# Recognizing a strand edge on an acyl-CoA thioesterase

An exposed β-strand poses a double problem for a binder. Its backbone needs hydrogen-bond partners in the proper register, while the surrounding side chains, some charged and some oily, each need a compatible neighbor. This site on an acyl-CoA thioesterase from Gemmatimonadota sets such a strand beside a helix. All structures and binding outcomes described here are inferred by computation, not measured.

Target sequence: MSFAKHGLQVFEIPITVQPEDIDDNDHVNNVVYLRWIFDVALAHWNVSAPPEMKQQYGWVATRHEIDYRREAVLGDAIVAHTWIGGVDSRRFERHTEIVRVSDDHVLARGKSLWTLLSRDTGRITRIPPEMIELFKAYMHQT

Starting minibinder, 65 residues: MDGELYLAFKIHVSENGNSVTITLDVYSDGSFRLEIDIKYSDPKQAKEYLKVQLEYVEKALKFLR

Backbone model:
């Protein structure tokens, strides 16, 4: 079952499968799962960070590891769950599960390295302690 | 992944100083694992690079079926 069923706090967004997400085999195109991973990460950042922080900083993905387990189809209600499994000086290790609501099956699991940039300099920069504190409730090392 | 490794391949794509390395492992139960490593020539282009990342991944995945 999904990570969220273990009682740990995760950030989540609902996902509606769009007709344009469907490939010639009547399943969600595999690349769309990566887009969903980006969507939930961006949503988590956007709701958590104060406006000044969002103006000063941005994120780039430098690595993804994605396990594709089950296909999705048009009409499936899907939730993306995300949490942070690790932090180093400049990166969040973000975990994501793509879950079908009807049966609580995990369709895909992702681990992504997100690297922090200063928007003013365009350079990779250290994650400030106040940013770590903002996401602390979503940090789980399991 | 519950099955045995059935097929494995790696693709490296470079364009304009940016690169994406994609490793695809396909297992006998139909599941698969995608690993993507991304290098940027200019990280200031991060917003534009979401679209580019998806394009590189899609290019690599077209050989899956």
């Amino acid at each position: 079952m999904s990570f969220a069923k273990h009682g740990l706090q995760v950030f989540e967004i609902p996902i509606t499968v769009q007709p344009e997400d469907i490939d010639d085999n009547d399943h969600v195109n595999n690349v769309v799962y990566l887009r969903w991973i980006f969507d939930v990460a961006l949503a988590h950042w956007n709701v958590s960070a104060p406006p000044e922080m969002k103006q000063q900083y941005g994120w780039v993905a430098t690595r993804h590891e994605i396990d594709y387990r089950r296909e999705a189809v048009l009409g499936d209600a899907i939730v993306a769950h995300t949490w942070i499994g690790g932090v180093d000086s400049r990166r969040f290790e973000r975990h994501t599960e793509i879950v079908r609501v009807s049966d609580d099956h995990v369709l895909a699991r992702g681990k992504s390295l997100w690297t922090l940039l200063s928007r003013d300099t365009g350079r990779i920069t250290r994650i400030p302690p106040e940013m770590i504190e903002l996401f602390k409730a979503y940090m789980h090392q399991t | 992944m519950d099955g045995e490794l059935y097929l494995a391949f790696k693709i490296h794509v470079s364009e304009n100083g940016n690169s994406v390395t994609i490793t695809l492992d396909v297992y006998s139960d139909g599941s698969f694992r995608l690993e993507i490593d991304i290098k940027y020539s200019d990280p200031k282009q991060a917003k534009e690079y979401l679209k580019v990342q998806l394009e590189y991944v899609e290019k690599a995945l077209k050989f899956l079926r």

In the starting model, the binder's third strand pairs with the backbone of target T62, H64, I66 and Y68, and its helix lies against target N30, V31, L34 and F38. Each mutant is made from the running best and compared with it.

## 1. E35T/Q53A/L61F

E35T/Q53A/L61F ranks better and becomes the running best. On the binder's helix, F61 keeps leucine's contacts with target N30 and V31 and also reaches Y68. On its strand, T35 gives up a salt bridge to target R63, while helix residue A53 loses only glancing contacts. The aromatic ring's longer reach plausibly helps, but the effects of these changes cannot be separated.

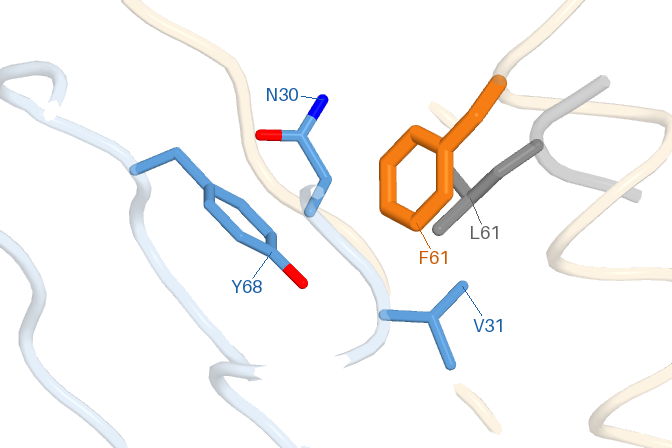
L61F, with the old side chain in gray, the new one in orange, and target N30, V31 and Y68 in blue. The close-ups each come from a single predicted structure, whose polar contacts are dashed; the text goes by what most predictions agree on, which may be fewer bonds.

## 2. F32K

F32K ranks better and is carried forward. This strand position keeps its backbone hydrogen bond and packing with target Y68 but no longer touches N30. A flexible, unbranched chain may fit beside Y68 more easily than a rigid ring, especially with binder F61 nearby.

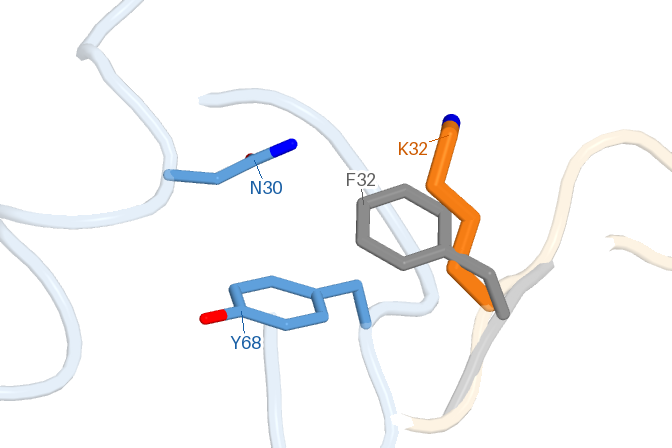
F32K beside target N30 and Y68.

## 3. K32F/I36V/I38P

K32F/I36V/I38P ranks far worse and is discarded. No reliable binding arrangement emerges. In the running best, these strand positions pair with the backbone of target Y68, H64 and T62. Proline lacks an amide hydrogen and distorts strands, making I38P the likeliest culprit, though it is not tested alone.

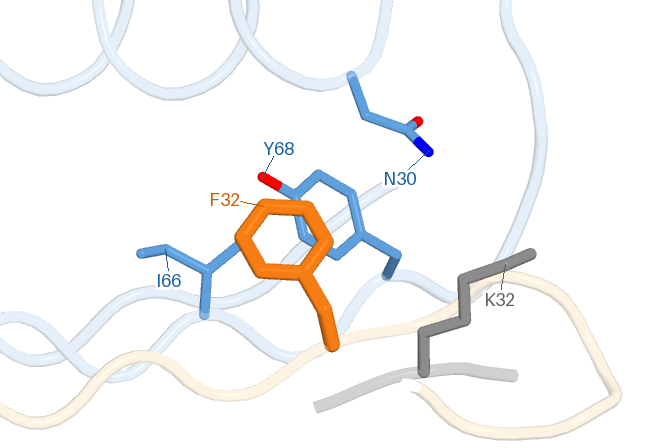
K32F laid onto the earlier pose, with target N30, I66 and Y68.

## 4. F61E

With F61E alone, the design ranks far worse, so F61 stays. The ring that rests against target N30 and Y68 gives way to a carboxylate, and the binder's placement becomes uncertain. Glutamate probably sacrifices aromatic packing while bringing a charge that is costly to remove from water.

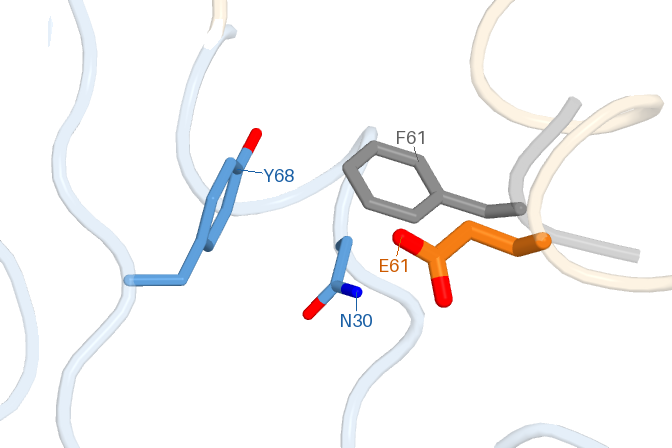
F61E superimposed on the earlier pose, near target N30 and Y68.

## 5. P43N/F61N

P43N/F61N ranks far worse and is dropped. Binder N61 hydrogen-bonds to target N30 but loses Y68. At the helix's other end, N43 only grazes target V60 and L117, whereas proline sits against L117. The new polar bond apparently cannot repay the packing lost at both ends.

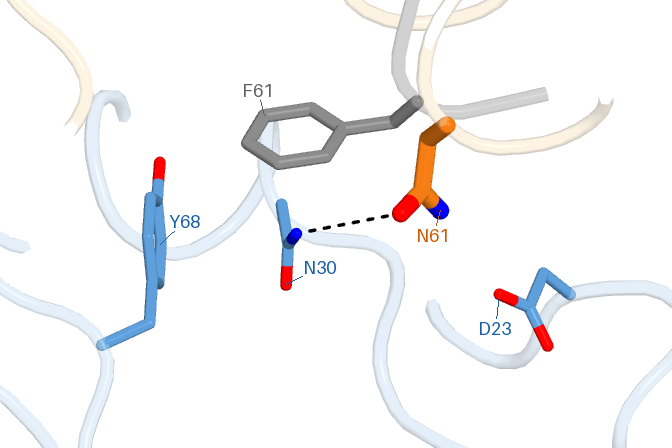
F61N among target D23, N30 and Y68.

## 6. R33M/D37Q

The mutant R33M/D37Q ranks far worse, leaving the running best in place. Binder strand residues R33 and D37 form salt bridges with target D67 and R63, respectively. With both neutralized, no dependable complex is predicted. These charge pairs may help set the strand's register, although their separate contributions are unknown.

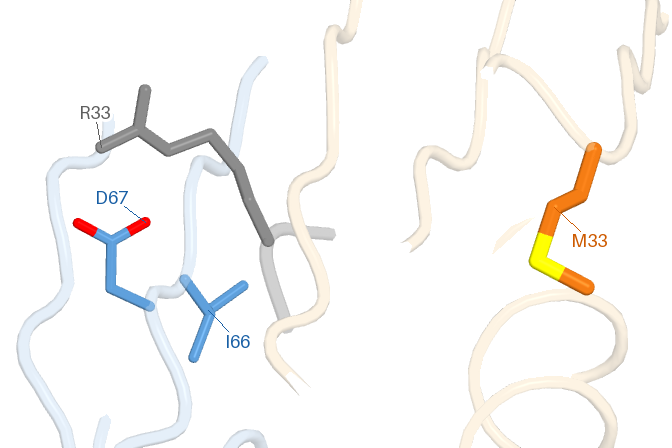
R33M laid onto the earlier pose, beside target I66 and D67.

## 7. P43E/F61L

P43E/F61L ranks far worse and is not kept. The binder has no clearly defined position once a charge replaces the proline against target L117 and leucine replaces the ring against N30 and Y68. The starting design docks with L61, so leucine alone seems an incomplete explanation; glutamate beside an oily residue may add to the cost.

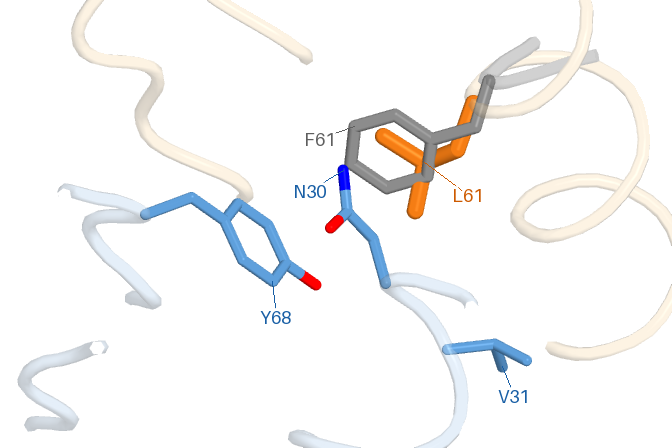
F61L with target N30, V31 and Y68.

## 8. M1Q/K32F/A46R

Combining M1Q/K32F/A46R gives a mutant that ranks far worse and is set aside. Yet contacts are added: terminal Q1 hydrogen-bonds to target D67, and F32 regains target N30. Helix residue R46, unlike alanine, bonds to the backbone of target W59 and presses against V60 and L117. It also approaches the like charge of target R119. That repulsion, along with the return of the less favored F32, may outweigh the gains.

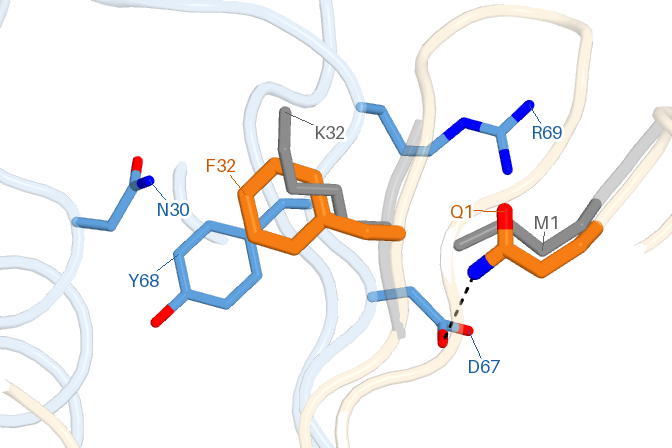
K32F and M1Q near target N30, D67, Y68 and R69.

## 9. M1K/T35S

M1K/T35S ranks worse, and neither change is retained. Binder S35 hydrogen-bonds to target R63, which threonine only brushes, but K1 loses methionine's packing against target D67. Despite their opposite charges, K1 and D67 form no lasting pair, perhaps because the chain end is mobile.

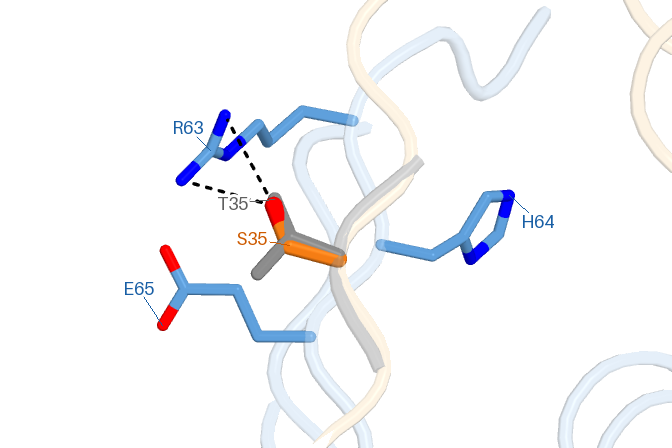
T35S opposite target R63, H64 and E65.

## 10. D37E/Y49L

D37E/Y49L ranks better and takes over as the running best. Binder E37 preserves the salt bridge to target R63, and binder A46 regains contact with target V60. Helix position 49 makes no persistent target contact before or after. Glutamate's extra length may ease the charge pairing, or leucine may suit the helix; the contacts do not settle which.

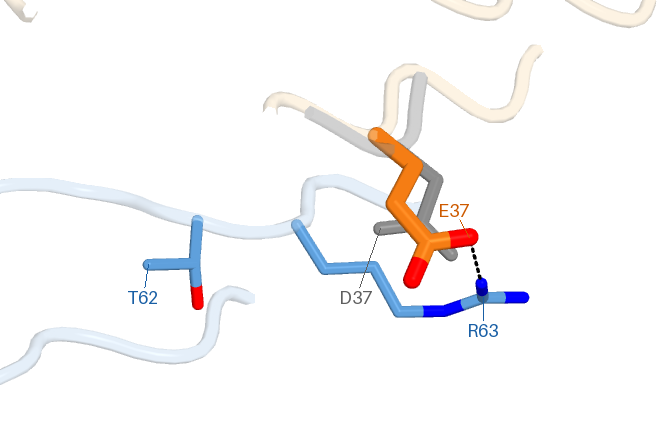
D37E beside target T62 and R63.

## 11. I36Q/V57I

I36Q/V57I ranks far worse and is rejected. In the running best, strand residue I36 pairs with target H64 and touches target L34, while helix residue V57 meets target V31. The mutant cannot be placed reliably. A polar amide in this oily layer, crowding by the larger isoleucine, or both could be responsible.

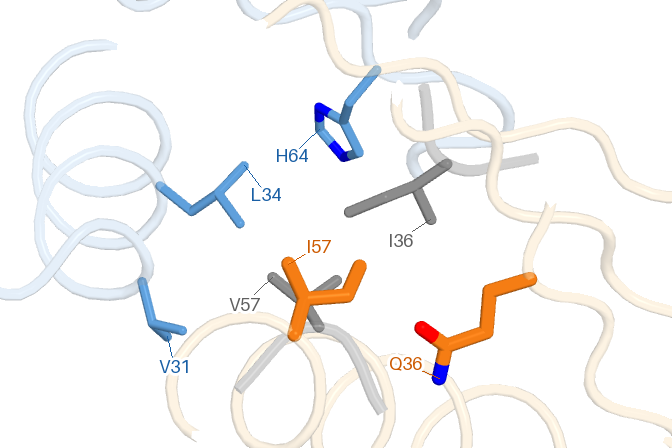
I36Q and V57I overlaid on the earlier pose, with target V31, L34 and H64.

## 12. K32F/R33V

The pair K32F/R33V ranks far worse and goes no further. The binder adopts a different pose, in which these strand positions lose the backbone bond to target Y68 and the salt bridge to D67. This fits an anchoring role for R33, though F32 may share the blame.

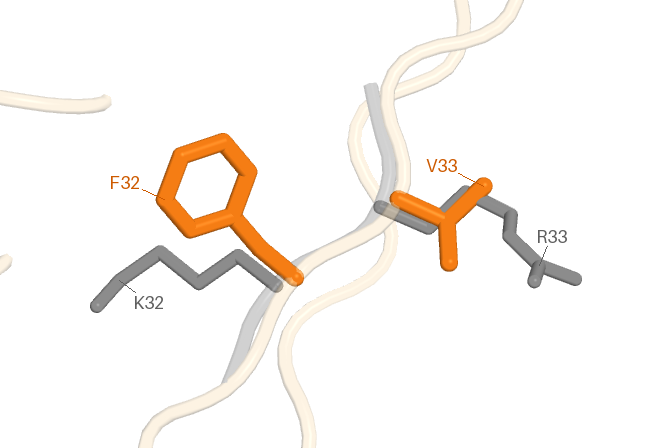
K32F and R33V, with the old binder laid onto the new pose and no target residue close enough to draw.

## 13. R33Y/L54A/E58L

R33Y/L54A/E58L ranks far worse, so the running best stands. The binder shifts to another pose, with none of the new residues holding on to the target. Gone are the strand's salt bridge to target D67 and these helix positions' contacts with target L34, F38 and V31. Disturbing strand and helix together probably undermines the original arrangement.

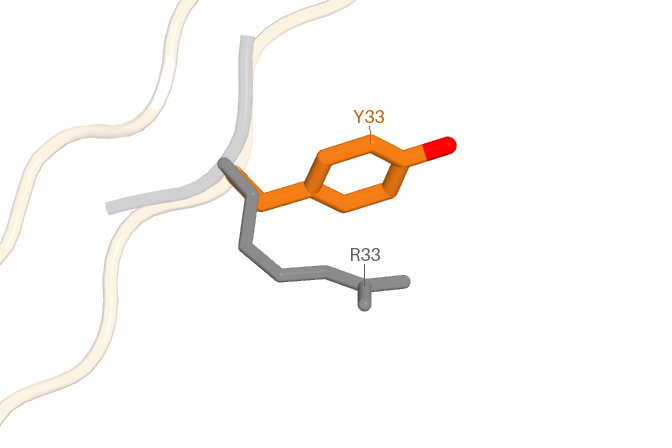
R33Y, with the old binder superimposed on the new pose and no target residue near enough to show.

## 14. S31Y

S31Y by itself ranks far worse, and serine is retained. This strand residue only skims target Y68, yet with tyrosine no convincing complex is predicted. So light a contact does not explain the loss, although the bulky ring might crowd the interface or disturb the binder's fold.

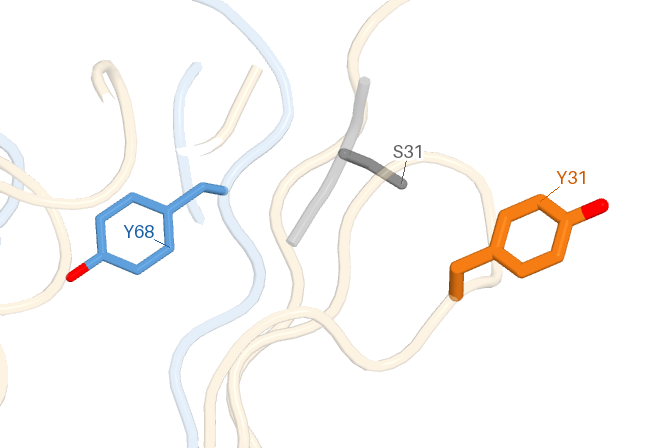
S31Y laid onto the earlier pose, next to target Y68.

## 15. K32M

K32M ranks about the same, and the running best keeps lysine. Methionine preserves both the backbone bond and the packing with target Y68. This suggests that a slender, flexible shape matters more here than positive charge.

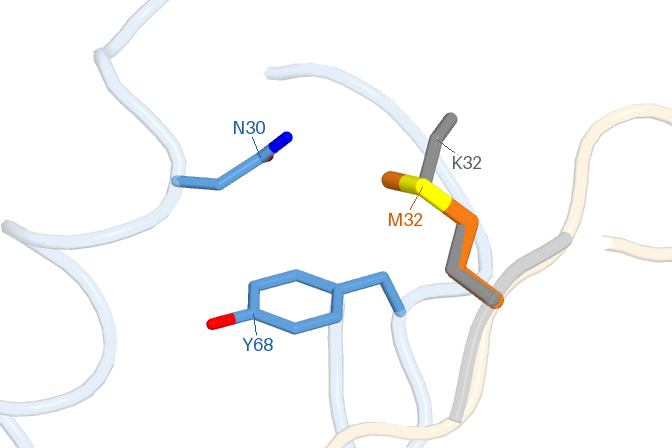
K32M beside target N30 and Y68.

## 16. P43V/Q45L

With P43V/Q45L the design ranks better, and both changes are kept. Binder V43 rests on target L117 as proline does, while helix position 45 still has no stable target contact. Elsewhere, binder I36 and E37 gain packing against target H64 and R63, and binder Y40 bonds to the backbone of target A61. Binder A46 and L50 lose touch with target V60 and F38. The strand may seat more closely, but neither change can be credited alone.

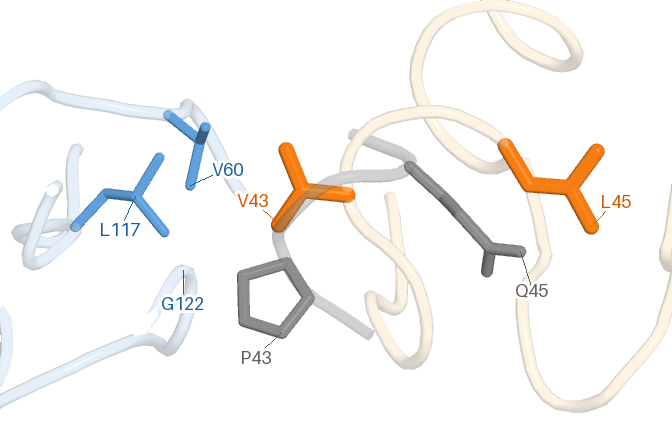
P43V and Q45L near target V60, L117 and G122.

## What the site asks of a binder

Mutant 16 is the overall best. It carries F32K/E35T/D37E/P43V/Q45L/Y49L/Q53A/L61F, ranks far better than the start, and has a confidently predicted interface.

Final sequence: MDGELYLAFKIHVSENGNSVTITLDVYSDGSKRLTIEIKYSDVKLAKELLKVALEYVEKAFKFLR

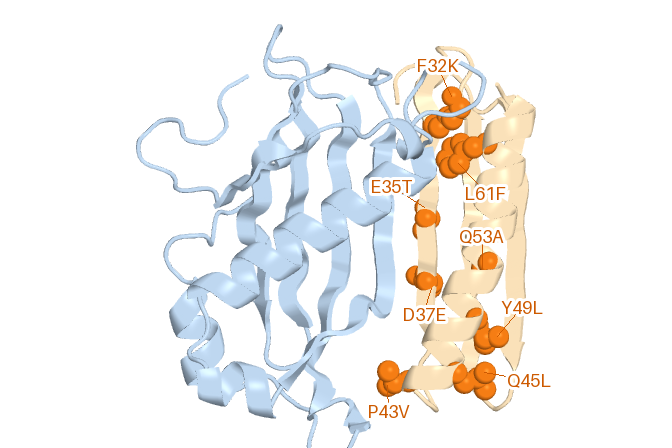
The final complex, with the target in pale blue, the binder in pale orange, and side chains that differ from the start as orange spheres.

The predictions favor an unbroken binder strand whose positions 32, 34, 36 and 38 pair with the backbone of target Y68, I66, H64 and T62. Position 32 suits a flexible lysine or methionine, and the others carry branched, nonpolar side chains. Complementary charges accompany this pairing: binder R33 faces target D67, and an acid at binder position 37 faces target R63.

Around the strand, the favored design relies on packing. Binder F61 meets target N30, V31 and Y68, and binder L54 meets target L34. A compact nonpolar residue at binder position 43 covers target L117, while binder Y40 lies across target V60, A61, T62 and I124.

The predictions disfavor glutamate at binder position 61 and aromatic rings at 31 or 32. Evidence from combined changes also argues against proline in the strand, polar residues at 36, 43 or 61, loss of the salt bridges to target D67 and R63, and positive charge near target R119. An added hydrogen bond appears to be a poor trade when it costs packing or brings like charges together.